The target was a bacterial thioredoxin, a small protein that reduces disulfide bonds in other proteins. The site comprised loops near its active-site cysteines and parts of the adjoining helices, and the binder was a 125-residue nanobody.

Target sequence: MVEVITEQNFDKVVMGADLPVLVDFYATWCGPCKQMAPVIEELSEDLEGKALFGKVNVDENINLAQRYKIMQVPTFLFVKDGKVMSRETGGISKEELAEELGVWL

Starting nanobody: QVQLVESGGGSVQAGGSLRLSCAASGKTDLINVYGWFRQAPGKEREGVAALLSIDGSTYYADSVKGRFTVSLDNAKNTVYLQMNSLKPEDTALYYCAAAPFWSGLLLSPSQYDYWGQGTQVTVSA

Computed backbone of the complex, before any changes:
Amino acid sequence: MVEVITEQNFDKVVMGADLPVLVDFYATWCGPCKQMAPVIEELSEDLEGKALFGKVNVDENINLAQRYKIMQVPTFLFVKDGKVMSRETGGISKEELAEELGVWL
Amino acid sequence: QVQLVESGGGSVQAGGSLRLSCAASGKTDLINVYGWFRQAPGKEREGVAALLSIDGSTYYADSVKGRFTVSLDNAKNTVYLQMNSLKPEDTALYYCAAAPFWSGLLLSPSQYDYWGQGTQVTVSA
Repeated sequence: MVEVITEQNFDKVVMGADLPVLVDFYATWCGPCKQMAPVIEELSEDLEGKALFGKVNVDENINLAQRYKIMQVPTFLFVKDGKVMSRETGGISKEELAEELGVWL
Repeated sequence: QVQLVESGGGSVQAGGSLRLSCAASGKTDLINVYGWFRQAPGKEREGVAALLSIDGSTYYADSVKGRFTVSLDNAKNTVYLQMNSLKPEDTALYYCAAAPFWSGLLLSPSQYDYWGQGTQVTVSA
């Protein structure tokens, strides 16, 4: 399950999580973002109980996107223990995304 | 929350030069990408050039590479398009565009939130 993240719930849901969190910053007009959405959903099912997954619409959450210096979409933030551990910008393969996330599991 | 005003259009003979300006005002700190677009009568709007404001990186349509240069003056919040070696095929209404976010192809109009009214460029043979 991929949770909808906003400026209002980000700190509680992402920074306060007991598991590693992958956050997908996206836009509805973004082609690569649309291609990645089913990949992220599939990973969320594969890693249920091991990692949490969230998505942020940058056009609806401009201040949150600016706080983390999101300029290009999609951008994936990897958060563990309330810290941004890494990020990936642009569309990437499921295998690359899973490999990156596996470093933090 | 961002306004864009183009200027500098006009008529020139083939081989001539023009410099277009686009003054940005309002919440200009939101802008991370500027684009120049053009539209000739009966054609779709096409991307000409783009500039990322954070590092000044530029991107150009193949049809204008080597002839056009996009630049940004941060102090004036003004982006420029220097157009050299102009051809009749460059005749169009030129638009400035800006956006806070970008993806993939920077010359796609759908990625831009803010647009100017356009300035006409006419190149005679």

Residues are numbered sequentially along each chain, not by an antibody scheme. All structures and outcomes here are model predictions, and none was checked by experiment.

The nanobody began with its CDR3 loop lying across the target's W29 and the stretch from I70 to V73, while CDR1 and CDR2 reached the target's M71. Every swap was made in the nanobody and compared with the parent sequence, meaning the best design up to that round.

## Round 1: P100W

P100, in CDR3, only grazed the target's M71. With tryptophan there, predicted binding was greatly reduced. The complex could not be modelled reliably, perhaps because the large double ring did not fit.

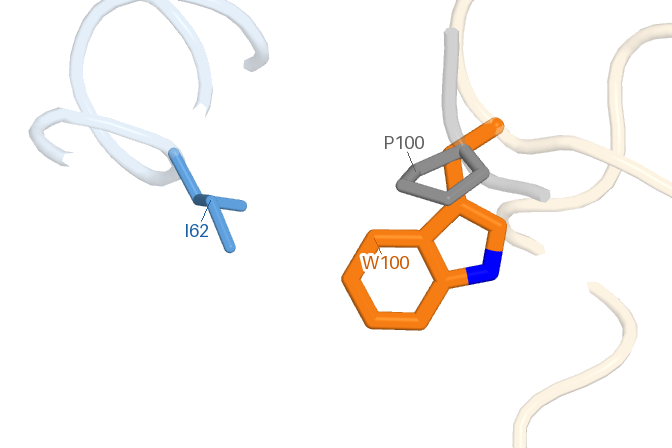
P100W near the target's I62, with the old side chain in gray, the new one in orange and target residues in blue. Only one of the repeated predictions is pictured each time, with dashes for its possible hydrogen bonds; a bond that most other predictions lack is treated as absent in the text.

## Round 2: N32H and F101Y

N32, in CDR1, rested against the target's M71, and F101, in CDR3, sat among the target's W29, V58, A65, I70 and M71. The modelled interaction got much weaker, leaving no dependable placement. A hydroxyl may be costly in that nonpolar pocket, though the histidine could also have been responsible.

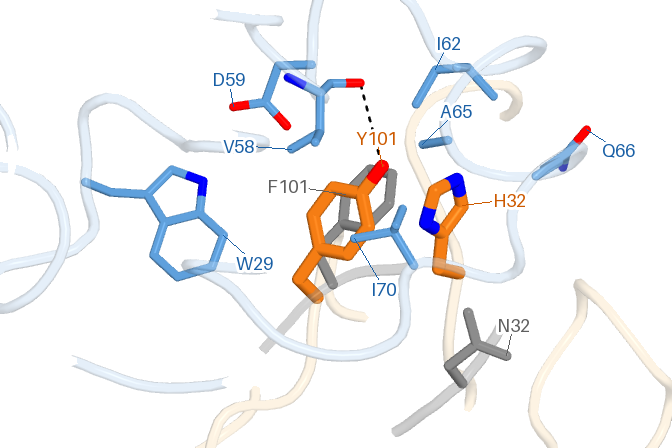
F101Y and N32H with the target's W29, V58, D59, I62, A65, Q66 and I70.

## Round 3: I54F and F101Y

The same swap at the pocket residue F101 came with one at I54, a CDR2 residue lying against the target's M71. Predicted binding was reduced, and the nanobody's position was uncertain. Tyrosine 101 was common to this round and the previous one, making it a suspect, but it was not tested alone.

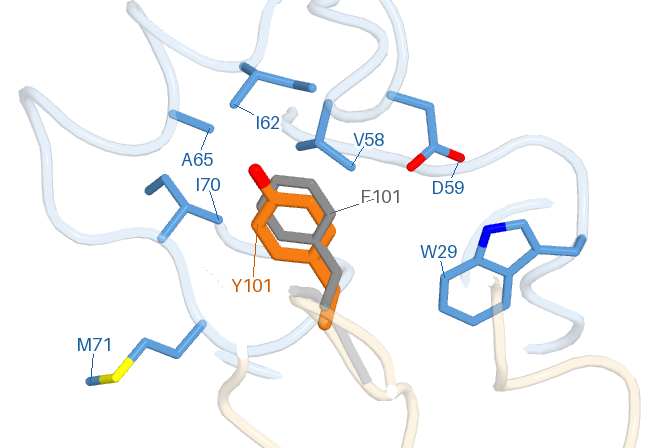
F101Y with the target's W29, V58, D59, I62, A65, I70 and M71.

## Round 4: D29T and N32M

Both swaps fell in CDR1, where D29 brushed the target's Q66 and N32 met its M71. Together they made the modelled interaction far weaker, with no trustworthy complex. The small, polar asparagine may suit position 32, but the contacts did not explain so large a loss.

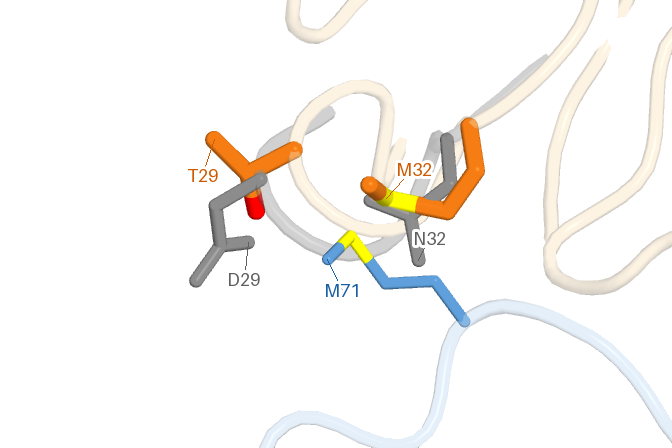
N32M and D29T with the target's M71.

## Round 5: W102H and Q111I

In CDR3, W102 formed backbone-to-backbone hydrogen bonds with the target's M71 and V73 and leaned on its Q72. Q111 lay against the target's W29. Predicted binding was sharply reduced, and no reliable arrangement emerged. The smaller, more polar histidine may have supported the backbone pairing poorly, although the two swaps could not be separated.

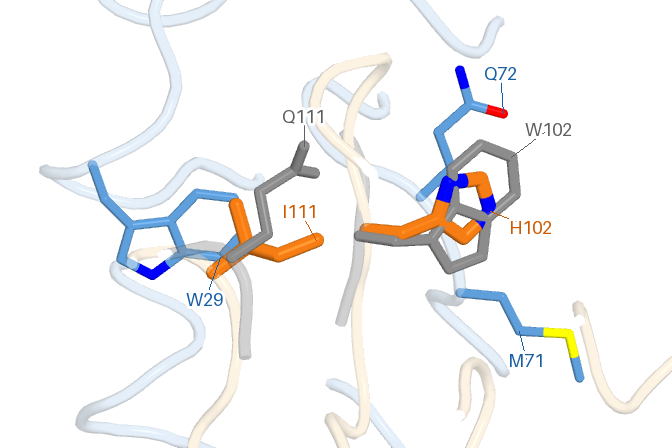
W102H and Q111I with the target's W29, M71 and Q72.

## Round 6: P100F and Q111E

P100 had only its faint contact with the target's M71, while Q111 rested on the target's W29. Predicted binding was essentially unchanged, so the parent sequence stayed. F100 reached the target's I62, but E111 kept just a light touch on W29. A gain and a loss may have cancelled.

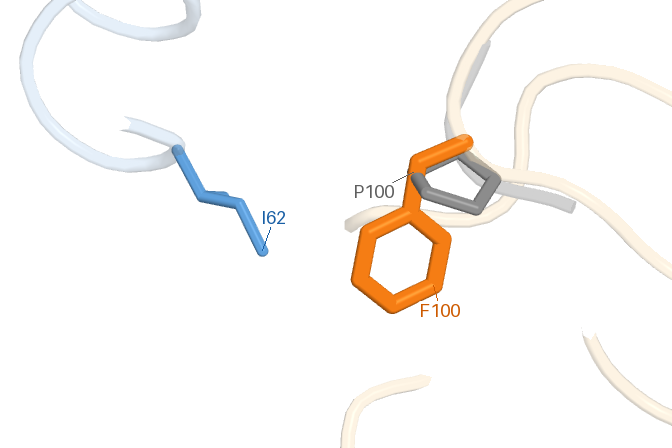
P100F with the target's I62.

## Round 7: D29R and F101H

These swaps reversed the charge of D29, at the fringe by the target's Q66, and replaced F101 in the nonpolar pocket. The result was a much weaker modelled interaction with no dependable geometry. Burying a polar histidine is a plausible cause, though the arginine may have contributed.

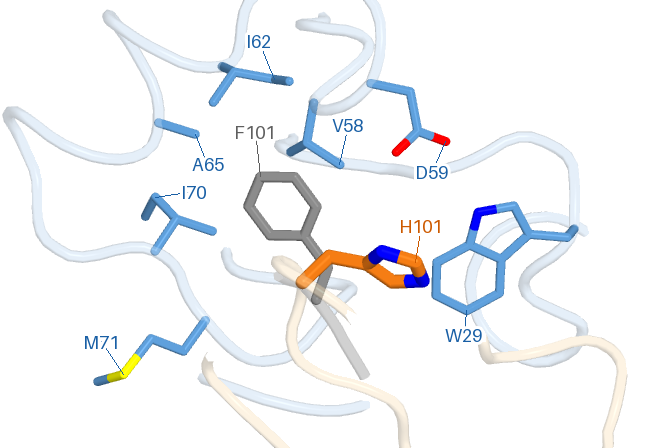
F101H, overlaid on the parent's pose, with the target's W29, V58, D59, I62, A65, I70 and M71.

## Round 8: G104E

G104, in CDR3, had no consistent contact with the target. Glutamate improved predicted binding, and this design became the parent sequence. E104 settled against the target's P32, while the nanobody's S103 loosened from the target's C30. No salt bridge appeared, so the benefit probably came from added surface contact or a less flexible loop.

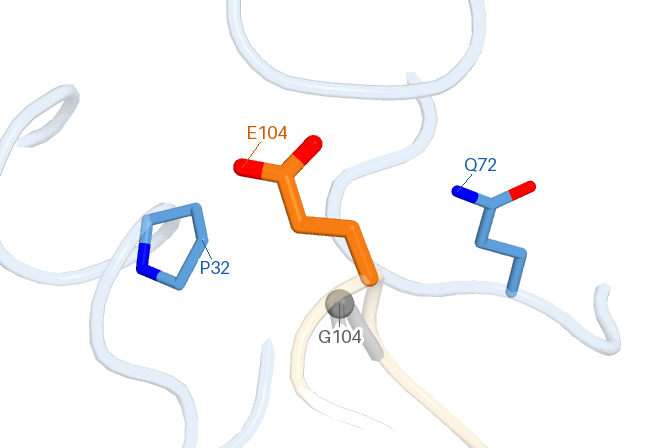
G104E with the target's P32 and Q72.

## Round 9: F101L

Here F101, surrounded by the target's W29, V58, A65, I70 and M71, was changed alone. The modelled interaction got far weaker, and the nanobody could not be placed with confidence. Since leucine is also hydrophobic, the pocket seemed to need the size and flat shape of the phenyl ring as well.

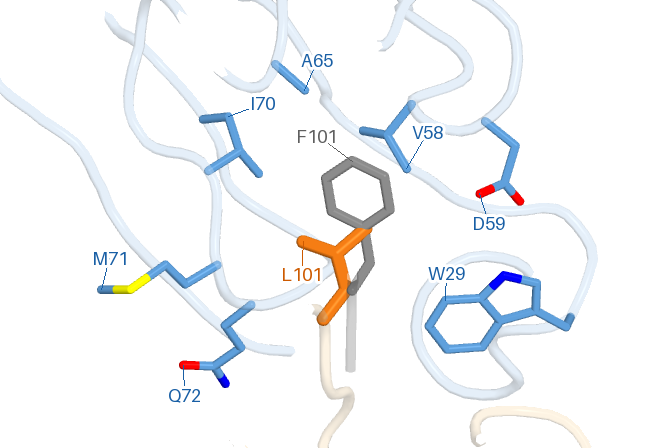
F101L with the target's W29, V58, D59, A65, I70, M71 and Q72.

## Round 10: I54V

This swap trimmed one carbon from I54, which lay against the target's M71. It left predicted binding about the same and was not carried forward. V54 only skimmed M71, suggesting that close contact from this position mattered little.

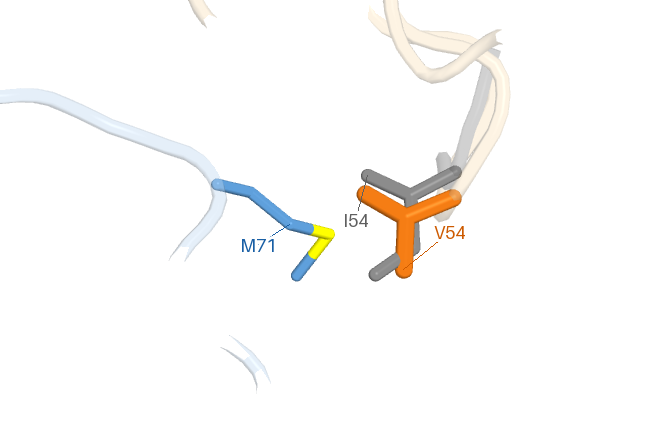
I54V with the target's M71.

## Round 11: S103R

In the parent sequence, S103 of CDR3 lightly touched the target's W29, C30 and V73. Arginine brought a steep reduction in predicted binding, with no reliable model of the complex. The serine probably occupied a space too tight for a long, charged side chain.

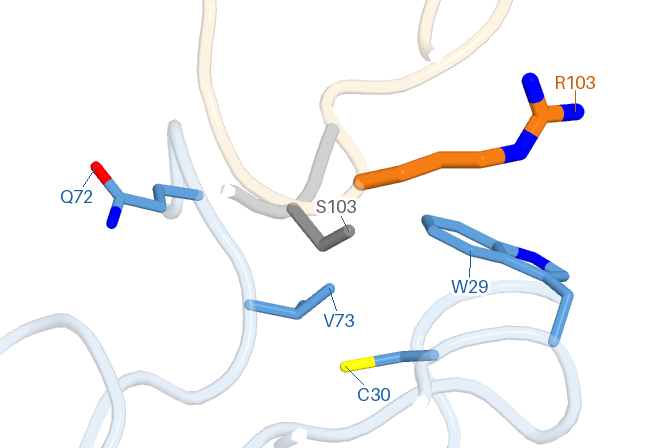
S103R with the target's W29, C30, Q72 and V73.

## Round 12: P100Y and S110E

Both CDR3 residues made marginal contacts, P100 with the target's M71 and S110 with its W29. The modelled interaction got stronger, and both swaps entered the parent sequence. Y100 lay against the target's Q66 and M71, E110 remained marginal, and the nanobody's I54 drew away from M71.

The new contacts pointed to the tyrosine, though it was not isolated. A single ring may fit this edge of the site where tryptophan did not.

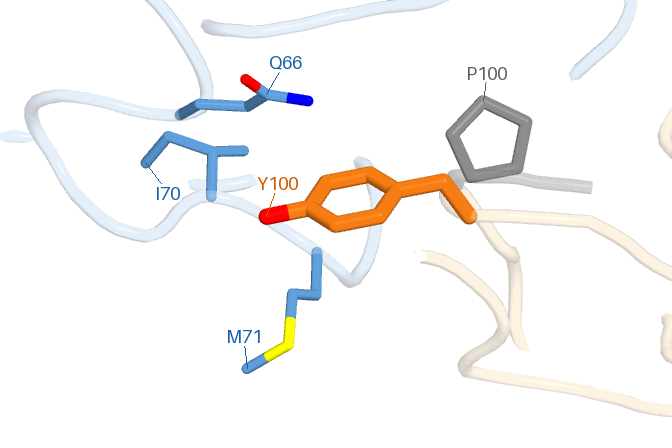
P100Y with the target's Q66, I70 and M71.

## Round 13: F101M and L105R

F101 filled the nonpolar pocket, and L105, further along CDR3, rested on the target's P32. Predicted binding was heavily reduced. M101 kept most pocket contacts, losing A65 and adding Q72 and V73, while R105 had no lasting contact. The nanobody's Y100 gained contact with the target's I62 and a hydrogen bond to the I70 backbone, and W102 gained one to the M71 backbone.

These additions evidently did not make up for losing the phenyl ring, the leucine or both.

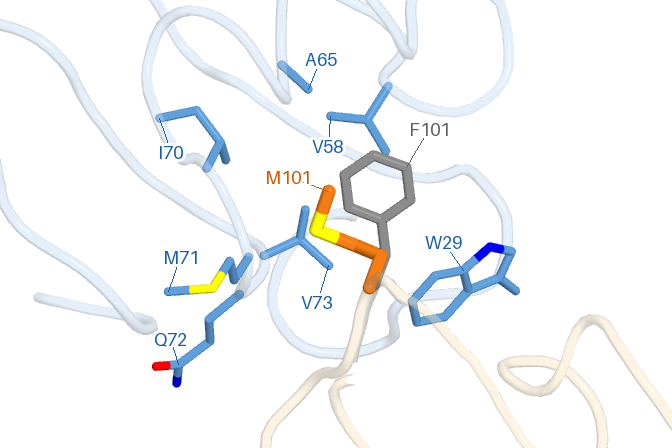
F101M with the target's W29, V58, A65, I70, M71, Q72 and V73.

## Round 14: S53K and W102Y

S53, in CDR2, had no regular contact with the target. W102 paired with the backbone of the target's M71 and V73 and leaned on Q72. Predicted binding was improved, making this the new parent sequence.

Y102 preserved those contacts and also nestled against M71, which the nanobody's Y100 released. The nanobody's D113 no longer sat near the target's like-charged D59. K53 stayed out of contact, so tyrosine was the likelier contributor, though an indirect effect of the lysine remained possible.

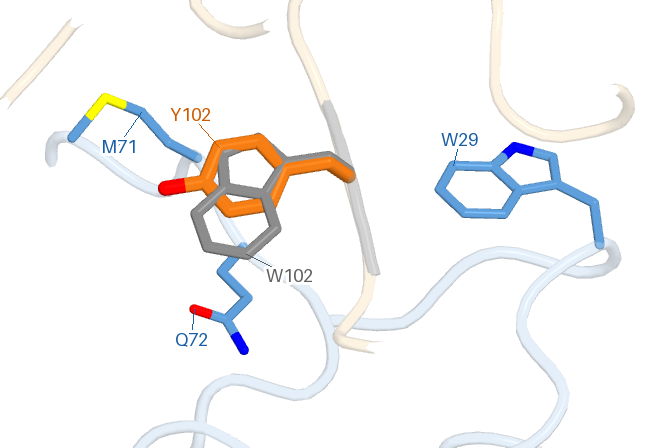
W102Y with the target's W29, M71 and Q72.

## Round 15: Y102I

Y102 held the backbone pairing and lay against the target's M71 and Q72. With isoleucine, the modelled interaction got much weaker. The hydrogen bonds and the Q72 contact survived, but packing against M71 was lost. Tryptophan had served without that packing, so a large aromatic side chain itself seemed important.

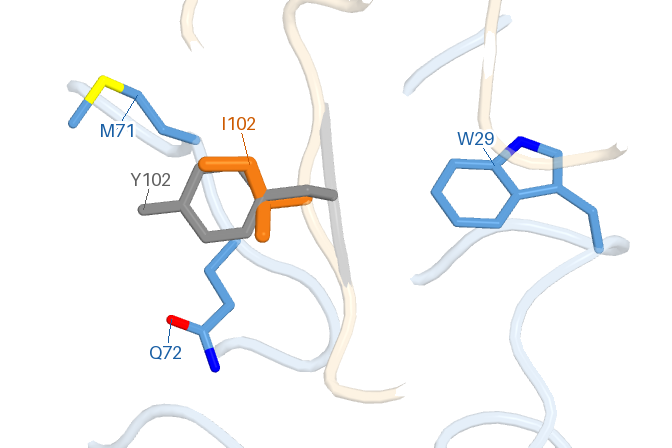
Y102I with the target's W29, M71 and Q72.

## Round 16: D113S

D113, in CDR3, by now had no persistent contact with the target. Predicted binding was effectively unchanged, and the swap was not kept. S113 made no contact either, and with the aspartate already away from the target's D59, there was probably little repulsion to relieve.

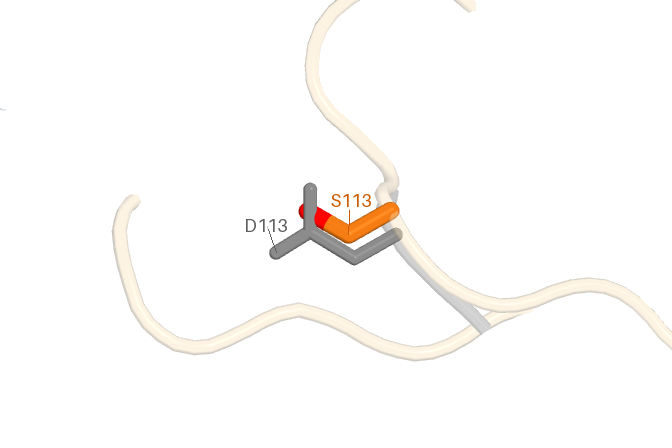
D113S, with no target residue close enough to be drawn.

## The final design

The best design was that of round 14, carrying S53K, P100Y, W102Y, G104E and S110E. Its predicted binding was much improved over the start, and its interface was modelled with moderate confidence.

Final nanobody: QVQLVESGGGSVQAGGSLRLSCAASGKTDLINVYGWFRQAPGKEREGVAALLKIDGSTYYADSVKGRFTVSLDNAKNTVYLQMNSLKPEDTALYYCAAAYFYSELLLSPEQYDYWGQGTQVTVSA

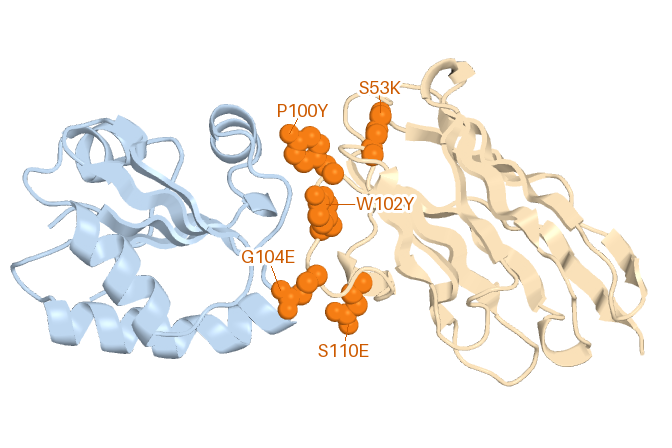
The whole final complex, with the target in pale blue, the nanobody in pale orange and side chains that differ from the start as orange spheres.

## What this target wants

The predictions favored an interface carried by CDR3, centered on phenylalanine at nanobody position 101 in the pocket formed by the target's W29, V58, A65, I70 and M71. At 102 they favored a large aromatic residue, with tyrosine in the best design, and backbone pairing to the target's M71 and V73.

Around that core, the preferred binder had tyrosine at 100 against the target's Q66, a small serine at 103 beside C30, and glutamate at 104 and leucine at 105 against P32. The nanobody's N32 and Q111 remained against the target's M71 and W29, respectively, but neither was tested alone. Valine at 54 and serine at 113 made little difference.

The clearest swaps to avoid, each predicted to be very costly on its own, were tryptophan at 100, leucine at 101, isoleucine at 102 and arginine at 103. Tyrosine, histidine and methionine at 101 also appeared only in designs with reduced predicted binding, though always alongside a second swap.